# Substitutions in a minibinder against a DUF538 family protein

The target is a DUF538 family protein from Andropogoneae.

Target sequence: MASSYYSLMLLLLLAATAVAEEAAAEASGGGGNATETSPPPPTAYEMLERYGFPRGILPAGVTGYELGADGAFEVYFPRACEFLLARTWLVRYEARVSGSVAAGSLTALRGISVKVLFLWLGVGEVDRAGETLSFYIGPVATSFPIDDFAESPRCRGYDAEAAASS

Starting binder sequence: STKGMSKKEKIIYYEIKRAIHNGELLIKIIEYIMKDKRDEPTDENFETYKKVKKEAEEAVKELKKMIQ

In silico complex, binder last:
Amino acid sequence: MASSYYSLMLLLLLAATAVAEEAAAEASGGGGNATETSPPPPTAYEMLERYGFPRGILPAGVTGYELGADGAFEVYFPRACEFLLARTWLVRYEARVSGSVAAGSLTALRGISVKVLFLWLGVGEVDRAGETLSFYIGPVATSFPIDDFAESPRCRGYDAEAAASS
Amino acid sequence: STKGMSKKEKIIYYEIKRAIHNGELLIKIIEYIMKDKRDEPTDENFETYKKVKKEAEEAVKELKKMIQ
Repeated sequence: MASSYYSLMLLLLLAATAVAEEAAAEASGGGGNATETSPPPPTAYEMLERYGFPRGILPAGVTGYELGADGAFEVYFPRACEFLLARTWLVRYEARVSGSVAAGSLTALRGISVKVLFLWLGVGEVDRAGETLSFYIGPVATSFPIDDFAESPRCRGYDAEAAASS
Repeated sequence: STKGMSKKEKIIYYEIKRAIHNGELLIKIIEYIMKDKRDEPTDENFETYKKVKKEAEEAVKELKKMIQ
């Protein structure tokens, strides 16, 4: 047995033990108590919520989006965004993510990938059933509680730049 | 059932369950990659997929014992 495989198994164990603690620590950042009469246009995050999806489907840093009458959408970031989901899965959102949205359904997704060993594998579909989200990588499905996506993850490297610019 | 567990014991229990879930997902994805054959790995890559799958199966088995 190769020692790198033992390191992978240990990483899975360590990542799983640390993820819940960091997710809880991020809850204090929200300071939205604006009640002004002139609401801004809906954000991409608010638009997703209208279709029944939690904002945490998208990482922080969306710069704009387009949504067609048929549900075809595009979402834009300043650059490709990478982060660790559950401290285990390296996920990459391209600067342009596209797909089709309907109530409880995100299909034909392009621009979202997960690295598994030597390969980047695309996420093609996300479905909501009650309090559960199902994610599809080809024919492989996995499910998570919707509450795990209550907040948007942060892209690696974005926070240092955001903090530097006032 | 988690009745009677301390707060710390519940946190550890759910973290182990997440590790099991992630390990089972990894196994499914490796099985899909190896079965598809469209990206047929070199002998080294195929051996790596086999070894990682076997080790993930053992890790999941051990983790399941920890919460029995």

All structures and outcomes described here are computed predictions, untested by experiment.

## Candidate 1: p.Arg18Tyr/p.Ile29Met

In the binder's first helix, Arg18 grazes target Asp148 and Ile29 rests against target Val116. With both replaced, the binder is much less likely to bind, by the model. It has no reliable placement, so contacts cannot show which substitution is responsible. The starting sequence remains the working design.

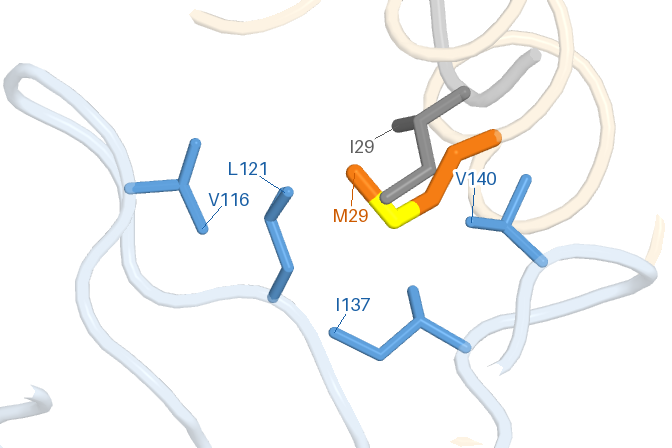
Binder p.Ile29Met with target Val116, Leu121, Ile137 and Val140, showing the old side chain in gray, the new in orange and target residues in blue. These views use one predicted model apiece and draw its polar contacts as dashes; some don't hold up in repeat predictions, and the text doesn't count them.

## Candidate 2: p.Lys51Ala

Binder Lys51, in the second helix, has no lasting target contact. Shortening it to alanine leaves predicted affinity about the same. Alanine makes no steady contact either, which probably explains the indifference, and it is not retained.

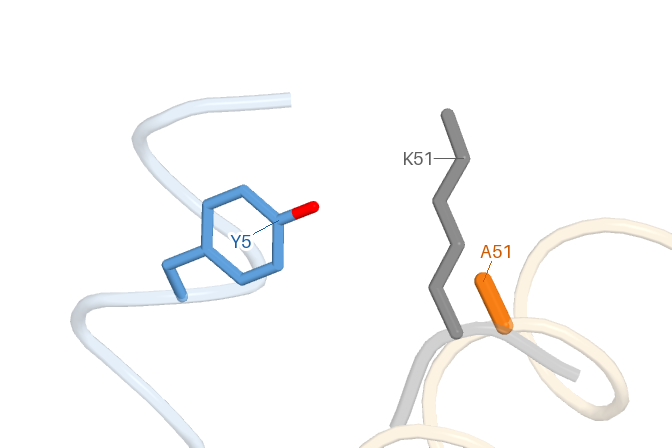
Binder p.Lys51Ala with target Tyr5.

## Candidate 3: p.His21Leu

His21, in the binder's first helix, hydrogen-bonds to target Thr142 and the Ser143 backbone and touches Phe144. Leucine here is predicted to destabilize the complex and is dropped. The binding geometry becomes uncertain, plausibly because a hydrocarbon side chain cannot supply those hydrogen bonds.

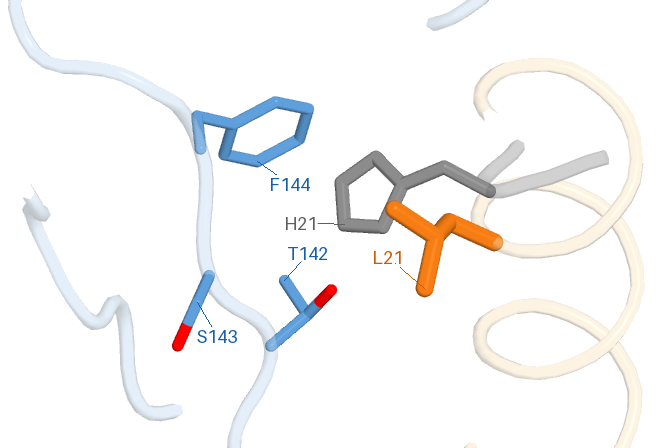
Binder p.His21Leu with target Thr142, Ser143 and Phe144.

## Candidate 4: p.Leu25Met

One helical turn along, binder Leu25 lies against target Trp89 and Thr142. The modelled interaction gets weaker with methionine, so leucine stays. No dependable arrangement emerges. Both residues are nonpolar, but the more flexible methionine may cost more to hold in place.

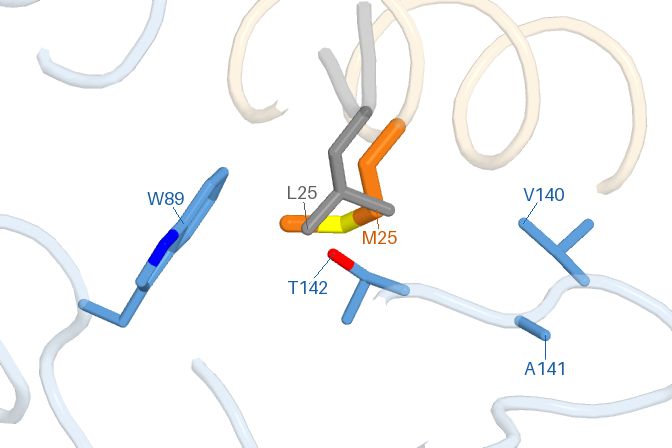
Binder p.Leu25Met with target Trp89, Val140, Ala141 and Thr142.

## Candidate 5: p.Leu25Phe/p.Asn45Glu

Binder Leu25, beside target Trp89 and Thr142, changes together with second-helix Asn45, which touches target Phe118. The pair is computed to be favorable and enters the working design.

Phe25 keeps leucine's partners and adds target Val140 and Ala141, while Glu45 still meets Phe118. The binder shifts: its Ile29 reaches target Leu121, Ile137 and Val140, and its His21 leaves Phe144. Broader nonpolar contact may explain the gain, though neither substitution is tested alone.

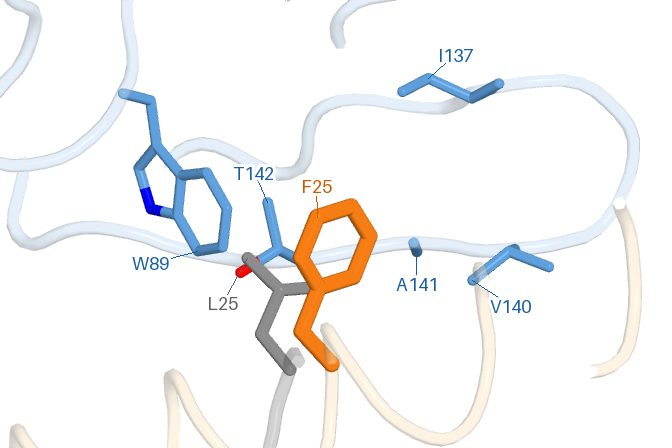
Binder p.Leu25Phe with target Trp89, Val140, Ala141 and Thr142.

## Candidate 6: p.Ile16Ala/p.Phe25Glu/p.Glu58Leu

Binder Phe25 covers target Trp89, Val140, Ala141 and Thr142, whereas Ile16 has no regular target partner and Glu58 only brushes target Met1 and Tyr6. Predicted affinity decreases sharply, and the set is discarded. The model cannot place this binder reliably. Burying a carboxylate at position 25 is a likely cause, although the other substitutions may contribute.

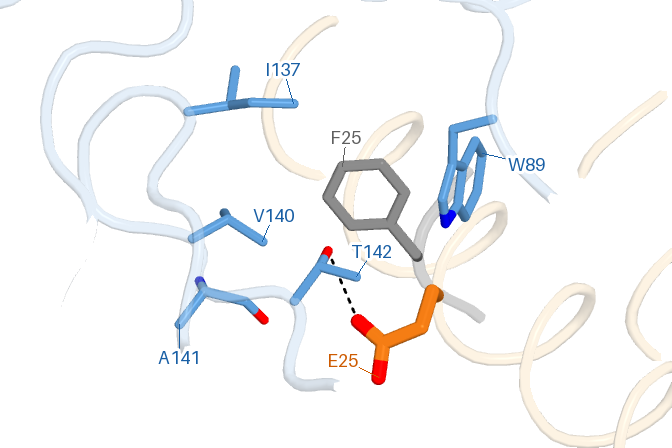
Binder p.Phe25Glu with target Trp89, Val140, Ala141 and Thr142.

## Candidate 7: p.Ile29Leu

Binder Ile29 sits among target Val116, Leu121, Ile137 and Val140. Its isomer leucine is predicted to stabilize the complex greatly and joins the working design.

Leu29 has the same partners, but the binder repositions. Its Tyr32 gains target Leu121, its Glu40 reaches Leu119, and its Tyr49 forms a hydrogen bond to the Val116 backbone. Moving the side-chain branch outward by one carbon probably fits this nonpolar patch better, and leucine also suits a helix better than isoleucine does.

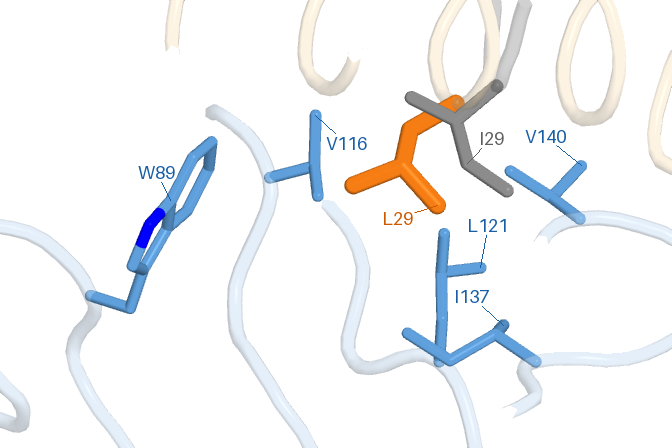
Binder p.Ile29Leu with target Trp89, Val116, Leu121, Ile137 and Val140.

## Candidate 8: p.Ile30Leu/p.Thr48Leu

In the binder, first-helix Ile30 skims target Val116, and second-helix Thr48 contacts target Phe118. Leucine at both positions is computed to be strongly unfavorable and is not adopted.

Leu30 lightly touches Val116 and Leu117, and Leu48 still meets Phe118. Elsewhere, binder Leu29 loses Val116 and Leu121, and binder Tyr32 also loses Leu121. One or both substitutions seem to disturb the neighboring packing.

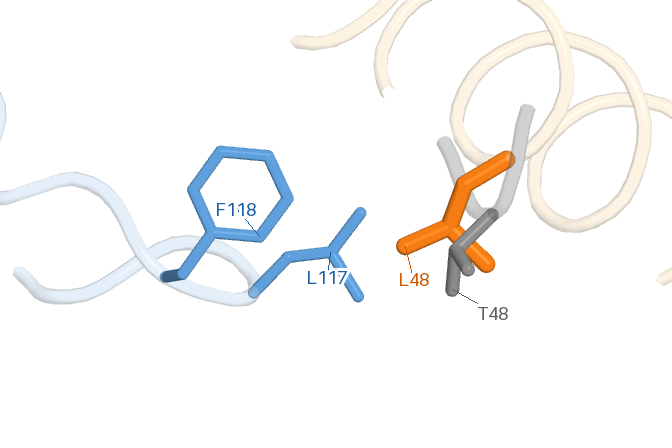
Binder p.Thr48Leu with target Leu117 and Phe118.

## Candidate 9: p.Phe25Gln

The ring of binder Phe25 now contacts target Trp89, Val140 and Thr142. With glutamine, the modelled interaction gets much weaker, so the working design is unchanged.

Gln25 retains Trp89 and hydrogen-bonds to Thr142 but loses Val140. As the binder shifts, its Asn22 gains target Thr88 and its Leu29 gains Trp89. However, binder His21 loses its bond to Thr142, and Leu29 and Tyr32 part from target Leu121. The new polar contacts apparently cannot repay these losses.

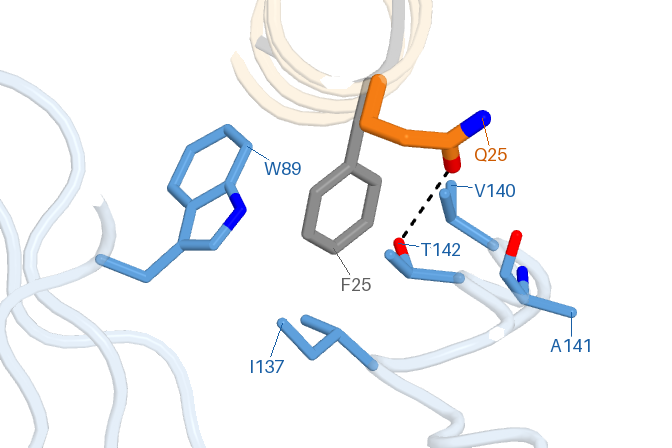
Binder p.Phe25Gln with target Trp89, Val140 and Thr142.

## Candidate 10: p.Ile33Arg/p.Glu55Ile

Ile33, in the binder's first helix, nestles against target Val116, Leu119 and Leu121, while second-helix Glu55 has no persistent target contact. By the model, this candidate is far less likely to bind, and it is set aside. Its position on the target is unresolved. A charge in that nonpolar cluster is the likelier problem, but the two effects are not separated.

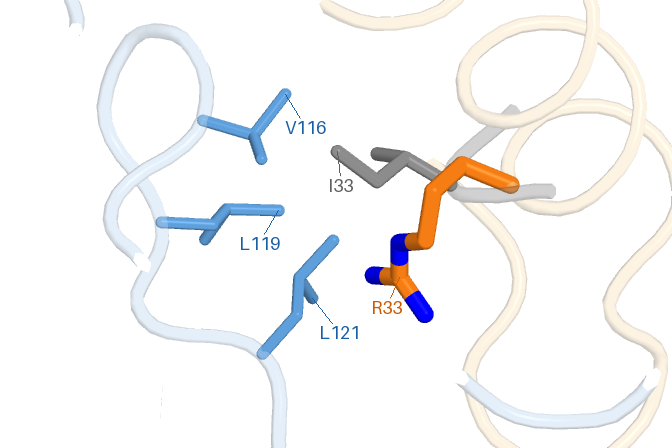
Binder p.Ile33Arg with target Val116, Leu119 and Leu121.

## Candidate 11: p.Asn22Trp/p.Lys28Ile/p.Tyr49Phe

Binder Asn22 hydrogen-bonds to target Trp89, and binder Lys28 lies on Val140. Binder Tyr49 rests along target Val116 to Phe118 and hydrogen-bonds to the backbone of Val116, Phe118 and Leu119.

Together the substitutions are predicted to destabilize the complex severely, and none is kept. No well-defined complex results. Losing the asparagine amide or the tyrosine hydroxyl could account for this, as could the bulk of tryptophan.

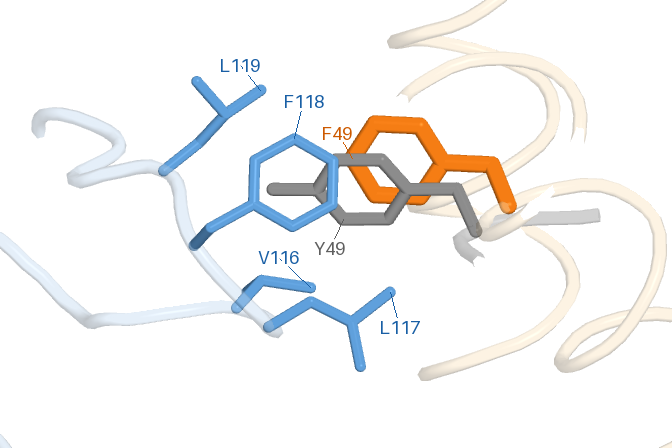
Binder p.Tyr49Phe with target Val116, Leu117, Phe118 and Leu119.

## Candidate 12: p.Phe25Leu/p.Glu31Lys/p.Pro41Ile

Binder Phe25 touches target Trp89, Val140 and Thr142. Binder Glu31 has no steady partner, and Pro41, in the loop between the helices, meets target Leu119. Predicted affinity increases, and all three substitutions are carried forward.

Leu25 contacts Trp89 and Thr142, Lys31 stays free of the target, and Ile41 keeps Leu119. Binder Glu15, His21 and Leu29 gain target Thr17, Phe144 and Trp89, respectively. A smaller residue at 25 might let its neighbors settle closer, but the loop or charge change could matter as much.

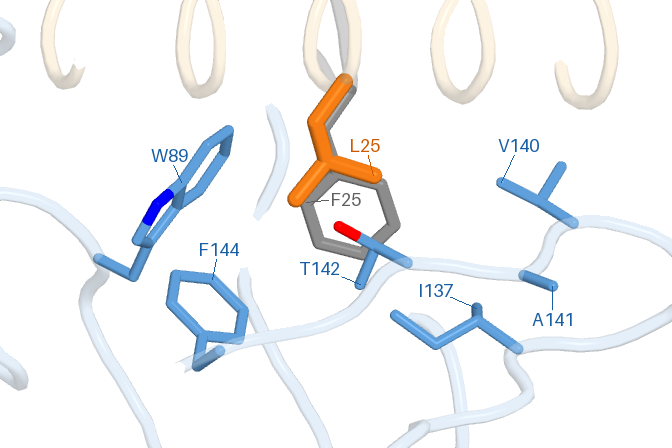
Binder p.Phe25Leu with target Trp89, Val140, Thr142 and Phe144.

## Candidate 13: p.Leu26Phe/p.Asp36Leu/p.Lys51Leu

In the binder, Leu26 leans on target Trp89, Asp36 grazes target Pro139, and Lys51 has no regular contact. The modelled interaction holds roughly level, and the working design stands.

Phe26 adds target Val116, while Leu36 and Leu51 find nothing new. Binder Leu25 and Tyr32 gain target Phe144 and Ile137, respectively, but binder Lys37 loses Leu119. The added nonpolar contact brings no evident benefit.

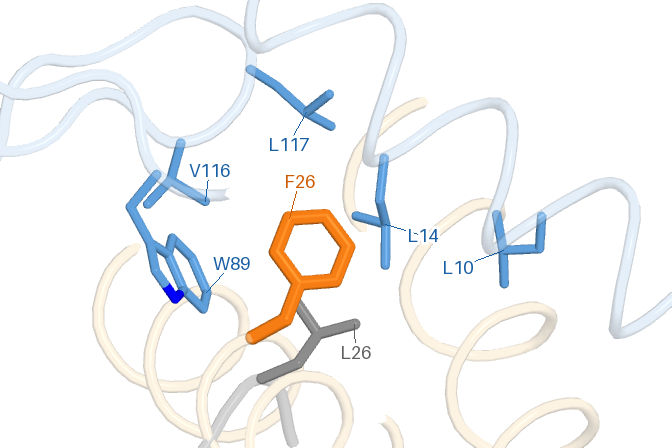
Binder p.Leu26Phe with target Trp89, Val116 and Leu117.

## Candidate 14: p.Thr48Glu/p.Lys51Phe

On the binder's second helix, Thr48 touches target Phe118 and Lys51 is unengaged. The pair is computed to be about neutral and is not retained. Glu48 still meets Phe118, perhaps through its methylene groups, and Phe51 makes a seemingly unimportant contact with target Ser4.

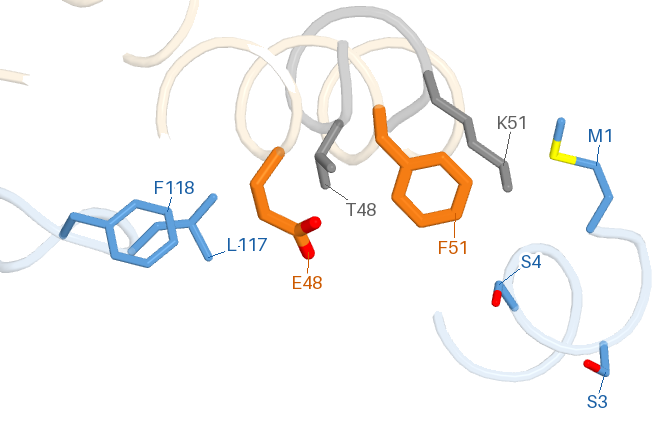
Binder p.Thr48Glu/p.Lys51Phe with target Ser4, Leu117 and Phe118.

## Candidate 15: p.Lys51Ala/p.Glu57Lys

Neither Lys51 nor Glu57 of the binder's second helix consistently touches the target. By the model, the candidate is about as likely to bind as the working design, which stays. The new residues also lack steady partners, and the loss of contact between binder Glu15 and target Thr17 appears to cost little.

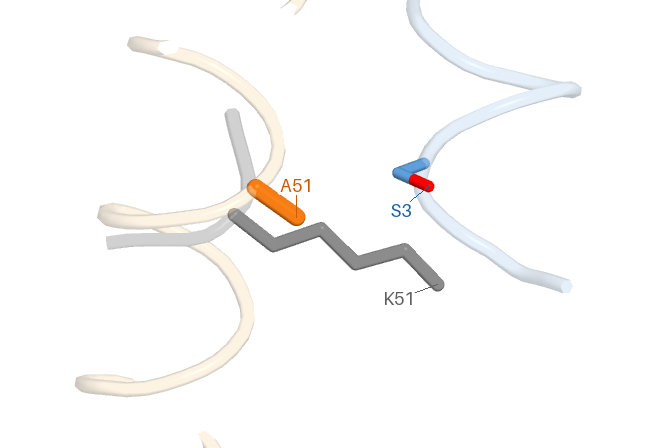
Binder p.Lys51Ala with target Ser3.

## Candidate 16: p.Arg18Tyr

Binder Arg18 now forms a salt bridge with target Asp148. Tyrosine leaves predicted affinity essentially unchanged and is not adopted.

Tyr18 touches target Ala86 instead, and binder Glu15 loses Thr17. The salt bridge therefore seems replaceable. This points to p.Ile29Met as the liability in candidate 1, although the surrounding sequence differs.

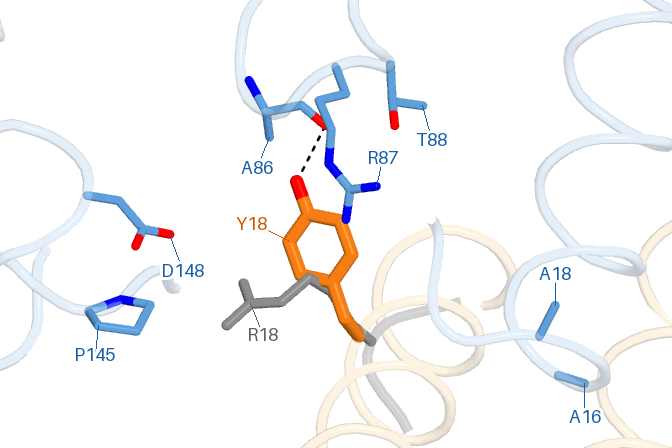
Binder p.Arg18Tyr with target Ala86, Arg87, Thr88 and Asp148.

## The final design: p.Ile29Leu/p.Glu31Lys/p.Pro41Ile/p.Asn45Glu

Candidate 12 is the best overall, with position 25 back at its original leucine. Its interface is modelled with confidence, and it is predicted to be far more likely to bind than the starting design.

Final binder sequence: STKGMSKKEKIIYYEIKRAIHNGELLIKLIKYIMKDKRDEITDEEFETYKKVKKEAEEAVKELKKMIQ

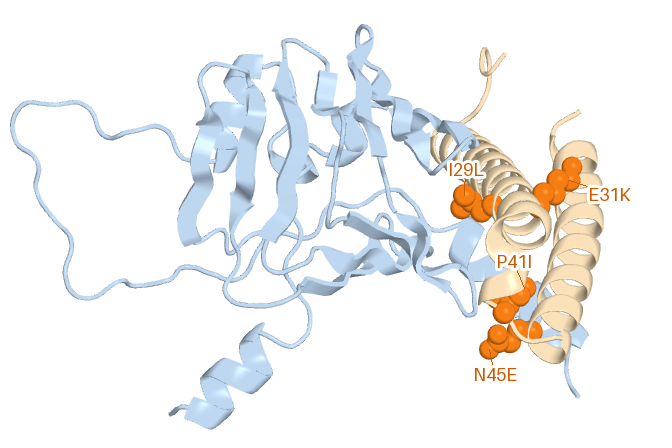
The final complex, with the target pale blue, the binder pale orange and side chains that differ from the start as orange spheres.

## What this target wants from a binder

The predictions favor a nonpolar helical face, formed by binder positions 25, 26, 29, 32 and 33, against target Trp89, Val116, Leu119, Leu121, Ile137 and Val140. Shape matters here, and leucine in place of isoleucine at 29 gives the clearest gain from a single substitution. Position 25 accepts leucine or phenylalanine and fares worse with methionine or glutamine. Isoleucine suits position 33.

The favored designs also keep hydrogen bonds around this face: binder His21 to target Thr142 and Ser143, Asn22 to Trp89, and Tyr49 to the target backbone around Phe118. Binder positions 18, 51 and 57 appear tolerant of the changes tried.

The predictions argue against replacing His21 with a nonpolar residue. On evidence from combined substitutions only, they also discourage charge at 25 or 33, methionine at 29, paired leucines at 30 and 48, and giving up Asn22 and Tyr49 together.